Engineer: This site on Aec76 mixes greasy side chains with a run of positively charged arginines. How does a binder accommodate both on one mostly helical surface?

The target sequence is: MKTLPDTHVREASSCPSPVTIWQTLLSRLLGQHYGLTLNDTPFADERVIEQHIEAGISLCDAVNFLVEKYALVRTDQPGFSTCPRSQLINSIDILRARRATGLMTRDNYRTVNNITLGKHPEKR

The starting minibinder, 85 residues long, is: SLSKKEEIINSLYYYIERLLLLINDSIEKGYKKKSDFKEKEIELFYKYRKGFEEIDDDDEEVLETLKKFKISFKKRIEIIDKYLN

Folding the sequences together gives this model.
């Protein structure tokens, strides 16, 4: 394992592991938009998260799969539309979650962007 | 470490993401005129717009990508710019 540059998780501002990135963002997205916790979903299990990352599934698709499967309803938007697609999250929601959790810095952009878009993580 | 091309693309996305957030937050809040904006929001809009517009490179593939992003964002940037002027 290469420890330089200092991209490994050490401090709040350092780049967390792929699983930690998913846990952090999923917790924010589920809580903010659906009033759920990570433990209310299969993503409570780190192995499920690892499987999604390895399969190249984007974070947005992972959440939207839950939305469609369980008919989740957003708690944070005006209720003018009842279309199932209007209950979905989009790339702006991902950006807002990244901003809220400190995952929008130049130091972590490449790793966070790759993990959230379902690309293989660059590590080590 | 990142290659120079990757660093330019990362800088592009850095400004685009921040502009997207400012624009979408403004639309969701119903902002339609300059007085709706906080001074810091106006400052950040011009900062990120300037950074986005000043990104340049001599690699033809990078330049073509930059042109596509600048064209794609033109309408969104103009909406906010109109409200501020």
């Amino acid at each position: 394992m290469k420890t330089l540059p200092d991209t490994h998780v050490r401090e709040a501002s350092s780049c967390p592991s792929p699983v930690t990135i998913w846990q952090t963002l999923l917790s924010r997205l589920l809580g903010q938009h659906y009033g759920l916790t990570l433990n209310d979903t299969p993503f409570a299990d780190e192995r499920v998260i690892e499987q999604h990352i390895e399969a190249g599934i984007s974070l947005c698709d992972a959440v939207n799969f839950l939305v469609e499967k369980y008919a989740l309803v957003r708690t944070d938007q005006p209720g003018f539309s009842t279309c199932p697609r209007s209950q979905l999250i989009n790339s702006i929601d991902i950006l807002r979650a990244r901003r809220a959790t400190g995952l929008m810095t130049r130091d972590n952009y490449r790793t966070v962007n790759n993990i959230t878009l379902g690309k293989h993580p660059e590590k080590r | 470490s990142l290659s120079k091309k990757e660093e330019i693309i990362n800088s592009l996305y850095y400004y685009i993401e921040r502009l997207l957030l400012l624009i979408n937050d403004s639309i969701e809040k119903g902002y339609k005129k300059k007085s709706d904006f906080k001074e810091k929001e106006i400052e950040l809009f011009y900062k990120y717009r300037k950074g986005f517009e000043e990104i340049d490179d001599d690699d033809e593939e990078v330049l073509e990508t930059l042109k596509k992003f600048k064209i794609s964002f033109k309408k969104r940037i103009e909406i906010i710019d109109k409200y501020l002027n």

Analyst: All structures and binding outcomes here are computed predictions, not measurements. The starting binder lays its first helix along the site. Its L20, L21 and N24 cover a patch around target I92 and L95, while N10, Y13, Y14 and E17 gather around target R106 and Y109. Its acidic E6, E17, D25 and E28 pair with target arginines. Every mutation we discuss lies in that binder helix, and each step is compared with the parent, the best design so far.

Engineer: What does L2Y+Y13M+N24V do?

Analyst: Computed binding goes up, and this becomes the parent. M13 keeps the packing against target Y109 and adds a backbone hydrogen bond to it. V24 replaces a polar amide on target I92, plausibly a better hydrophobic match. Position 2 loses a glancing contact with target R110, while binder L20 and L21 lose touch with target L95 and R96, respectively. This step alone cannot assign credit among the mutations.

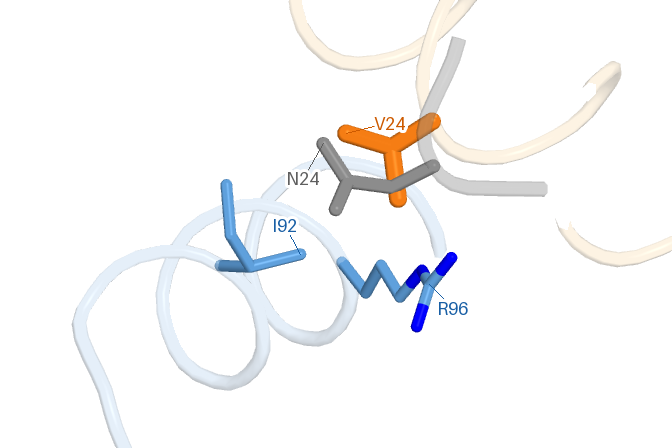
N24V beside target I92 and R96, with the old side chain gray, the new one orange and target residues blue. Each close-up shows one of several predicted models, with close polar atoms joined by dashes; a bond that most other predictions lack is treated as absent in the text.

Engineer: How does E28K fare?

Analyst: It is predicted to be very harmful. E28 forms a salt bridge with target R96, and with lysine there the binder has no reliable placement. Replacing attraction with repulsion between positive charges is the likely cause.

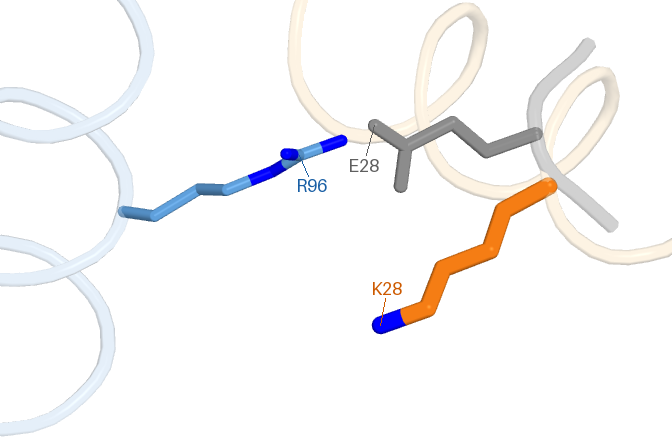
E28K near target R96, with the variant laid onto the parent's pose.

Engineer: What about E17G+R18A+D25E?

Analyst: Computed binding goes down sharply. In the parent, E17 rests against target L95 and Y109 and hydrogen-bonds to the latter, R18 lies against target M104 and hydrogen-bonds to its backbone, and D25 pairs with target R96 and R99. The variant's pose is uncertain. Trimming two long side chains probably removes contacts, and glycine can weaken a helix, but the three effects are entangled.

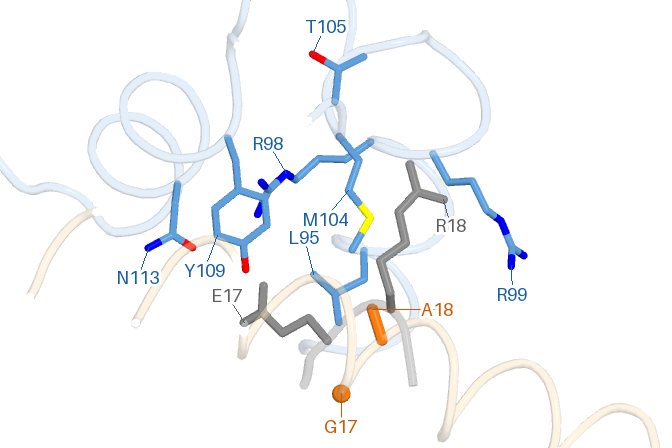
E17G and R18A on the parent's pose, with target residues including L95, M104 and Y109.

Engineer: And Y2N?

Analyst: It is predicted to be harmless but brings no gain, so the parent keeps Y2. Neither tyrosine nor asparagine holds a lasting contact with the target.

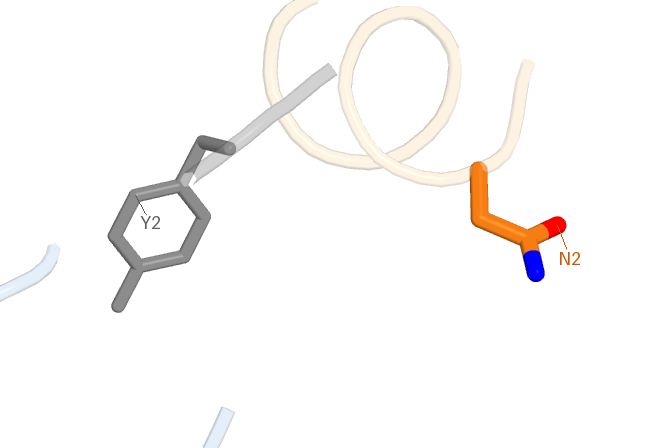
Y2N with the parent laid onto the new pose and no target residue close enough to draw.

Engineer: What happens with E7D?

Analyst: Computed binding goes down, and E7 stays. The mutation keeps the charge and shortens the side chain, and neither version steadily engages the target. Elsewhere, binder R18 stops packing against target M104. Aspartate's weaker preference for helices might matter, but direct contacts do not explain the drop.

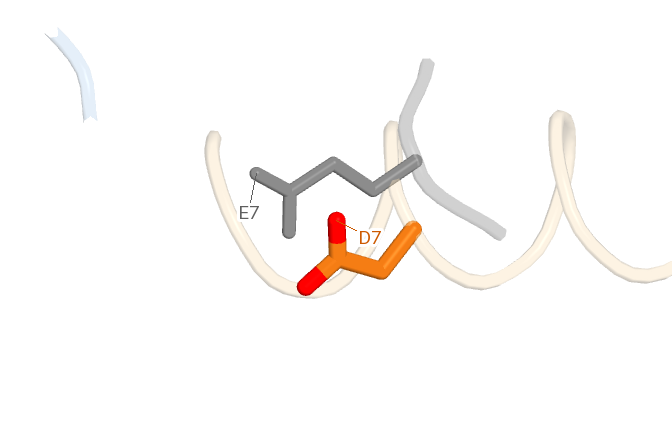
E7D with the parent overlaid on the new pose and no target residue in drawing range.

Engineer: How about Y14D?

Analyst: The prediction is a large loss of binding. Y14 spreads its ring against target T105, R106 and Y109, whereas the aspartate variant finds no convincing pose. An acid might seem suited to a neighboring arginine, but charge apparently cannot replace that broad surface.

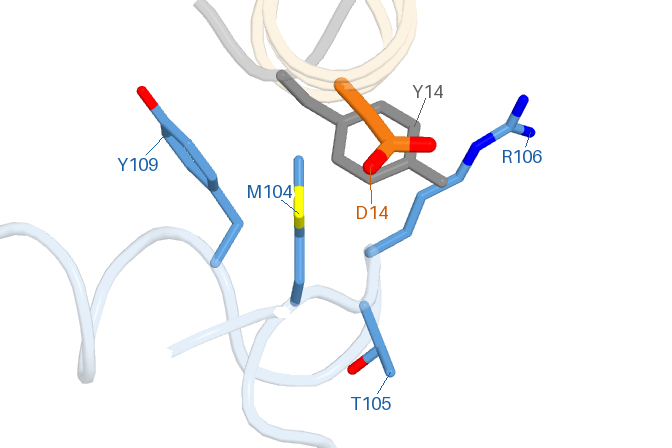
Y14D among target M104, T105, R106 and Y109.

Engineer: What comes of Y2L+L21A+E28K?

Analyst: Together they are predicted to be very harmful. The parent's Y2 has no stable partner, but L21 nestles against target L95, R99 and M104, and E28 pairs with target R96. The variant cannot be placed with confidence. Alanine probably leaves a gap, yet E28K is already severe alone, so the cost of L21A remains unknown.

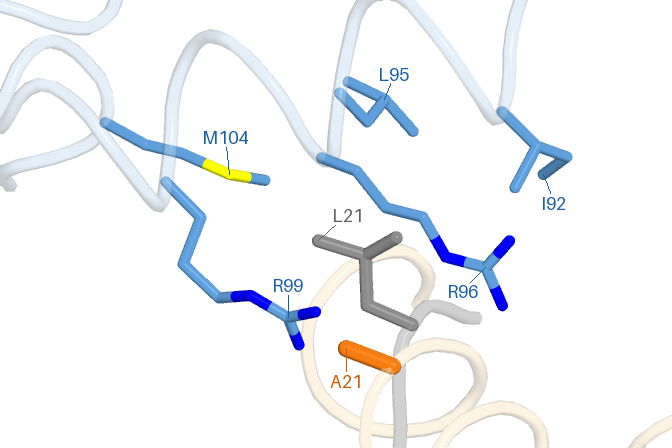
L21A on the parent's pose, near target I92, L95, R96, R99 and M104.

Engineer: What does D25I do?

Analyst: Computed binding falls steeply. D25 forms salt bridges with target R96 and R99, and no dependable pose emerges with isoleucine. A hydrocarbon side chain presumably leaves those arginines without their shared countercharge.

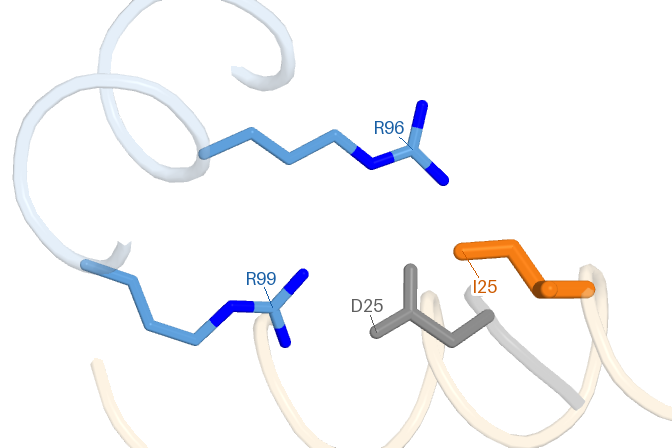
D25I on the parent's pose, beside target R96 and R99.

Engineer: And Y2L by itself?

Analyst: This reversion is predicted to be harmful. Neither residue keeps hold of the target. Farther along, binder L21 regains contact with target R96, but R18 loses its hydrogen bond to the target M104 backbone and L20 leaves target I92. This suggests L2Y contributes to the first step's gain, although local contacts do not explain why tyrosine and asparagine both outperform leucine.

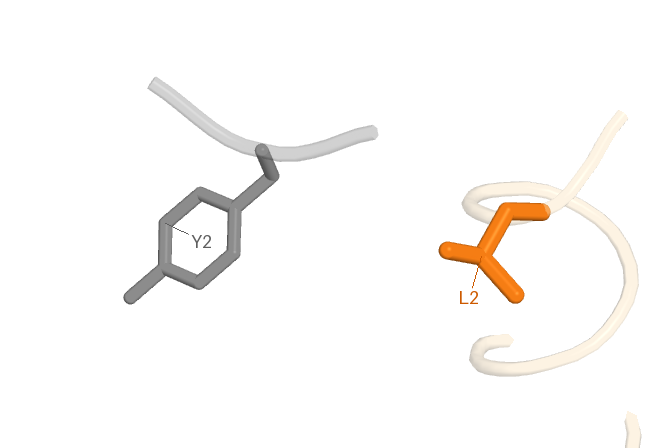
Y2L with the parent laid onto the new pose and no target residue near enough to show.

Engineer: How does L21R turn out?

Analyst: Modeled binding goes far down. Leucine fits among target L95, M104 and R99, while the arginine variant has no trustworthy pose. A longer, positive side chain likely suits neither the hydrophobic patch nor the arginines bordering it.

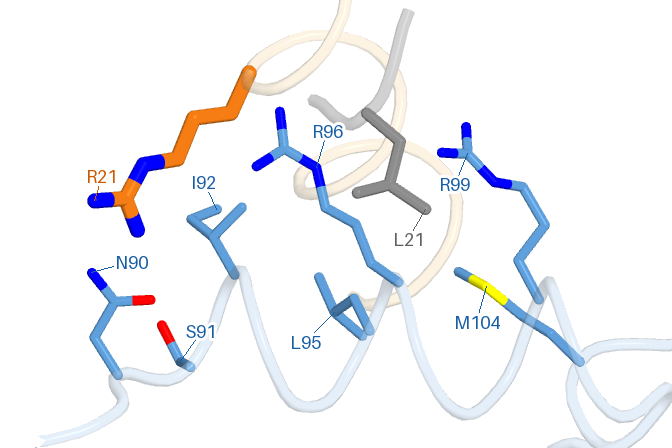
L21R on the parent's pose, with target residues including L95, R96, R99 and M104.

Engineer: What about N10S?

Analyst: It is predicted to be helpful, and S10 joins the parent. Going into this step, N10 lies against target R110, whereas the smaller serine only grazes target Y109 and R110. It may relieve crowding or the cost of burying an amide, but the contacts leave the reason open.

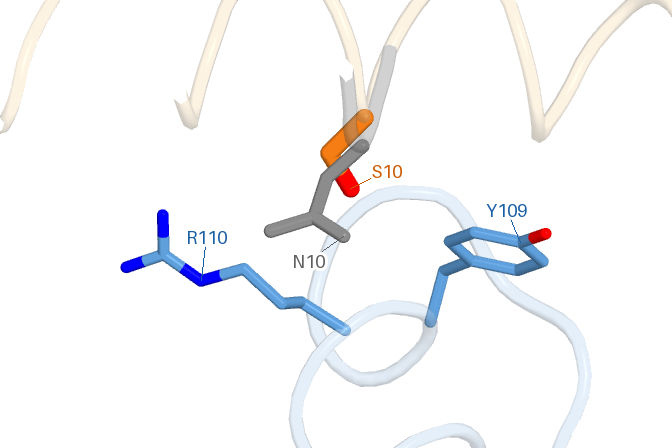
N10S beside target Y109 and R110.

Engineer: What happens with Y14F?

Analyst: Computed binding drops heavily. Tyrosine contacts target T105, R106 and Y109, and although phenylalanine keeps the ring, the binder's placement becomes uncertain. With Y14D, this suggests that neither a ring nor polarity alone is enough. No hydrogen bond is identified for the hydroxyl, so its role is unexplained.

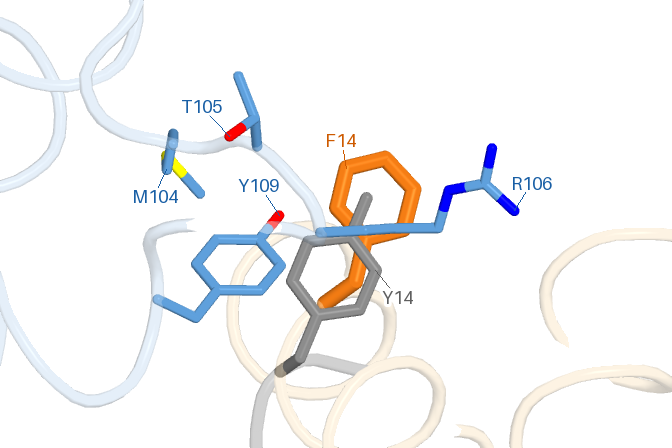
Y14F among target M104, T105, R106 and Y109.

Engineer: And D25E alone?

Analyst: It is predicted to be strongly harmful. Glutamate retains the salt bridges to target R96 and R99, but binder R18 loses its hydrogen bond to the target M104 backbone. The extra methylene may shift the helix to accommodate those pairs. Alongside D25I, this implies that both charge and length matter.

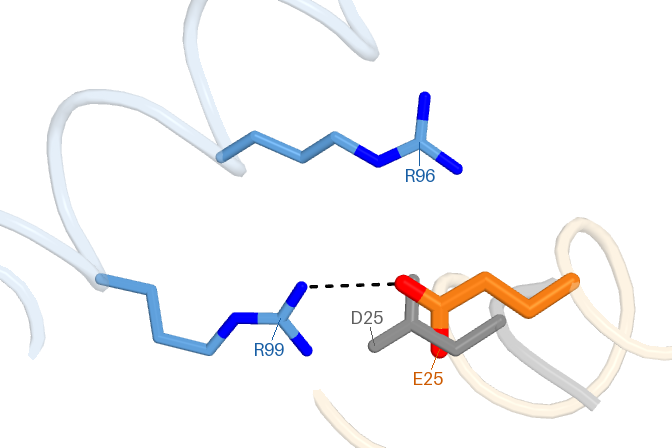
D25E beside target R96 and R99.

Engineer: How does E7N+L20F+E28H fare?

Analyst: Predicted binding goes down a long way. In the current parent, E7 forms a salt bridge with target R110, L20 touches target I92, and E28 pairs with target R96. The variant has no well-defined pose. Losing two acids or crowding in a ring could be responsible, and this step cannot separate them.

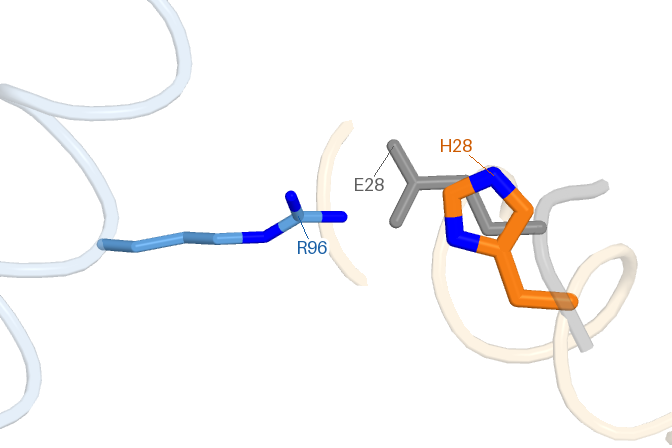
E28H beside target R96.

Engineer: What does V24L do?

Analyst: Computed binding goes up, and L24 is carried forward. Both side chains sit against target I92. Leucine reaches farther and favors helices more than valine does, so it may improve the fit or steady the helix while keeping the same partner.

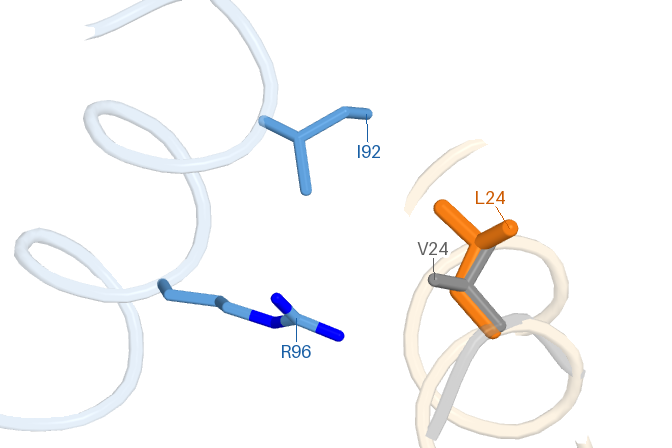
V24L near target I92 and R96, with the parent laid onto the new pose.

Engineer: What about E6W+I8L+Y14Q?

Analyst: The combination is predicted to be very harmful, so the parent stands. E6 makes a salt bridge with target R110, I8 has no persistent target contact, and Y14 lies against target T105, R106 and Y109. No reliable pose remains after the mutations. The other Y14 replacements make glutamine a plausible culprit, though losing the acid at position 6 may also count.

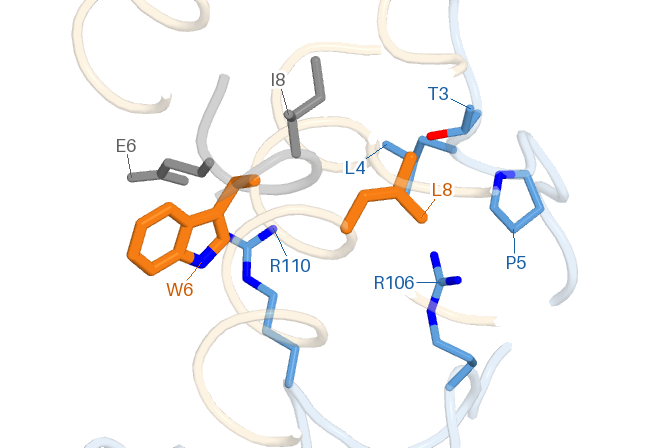
E6W and I8L on the parent's pose, with target T3, L4, P5, R106 and R110.

Engineer: Which design comes out best overall?

Analyst: The one carrying L2Y+N10S+Y13M+N24L relative to the start. Its predicted binding is far better, and its interface is modeled with confidence.

Its sequence is: SYSKKEEIISSLMYYIERLLLLILDSIEKGYKKKSDFKEKEIELFYKYRKGFEEIDDDDEEVLETLKKFKISFKKRIEIIDKYLN

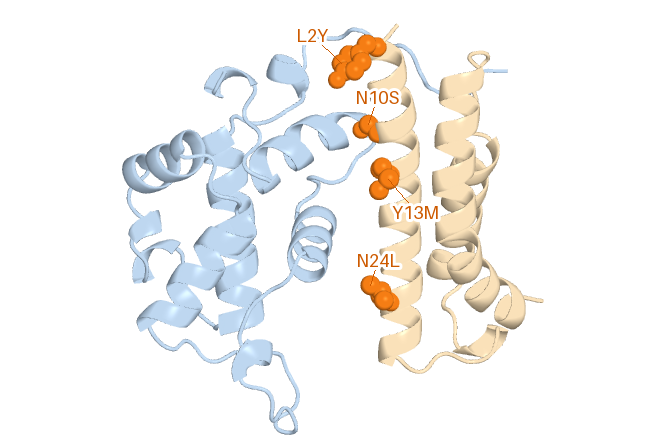
The whole final complex, with the target pale blue, the binder pale orange and side chains that differ from the start as orange spheres.

Engineer: So what does this target want from a binder?

Analyst: The predictions favor a helix that covers the hydrophobic surface and sets acids against the surrounding arginines. That means leucine at binder position 21 against target L95, R99 and M104, leucine at 24 against target I92, and specifically tyrosine at 14 against target T105, R106 and Y109. They favor a short aspartate at 25 for target R96 and R99, and glutamate at 28 for target R96.

Binder E6 also pairs with target R110, M13 and E17 meet target Y109, S11 and Y15 hydrogen-bond to target R106, and R18 holds the target M104 backbone, though no step isolates their contributions. At the edge, serine is preferred to asparagine at binder position 10.

The predictions disfavor positive charge at binder positions 21 and 28 and a hydrophobic replacement at 25. They also argue against assuming that a similar side chain is safe, since Y14F, D25E and E7D all lower computed binding.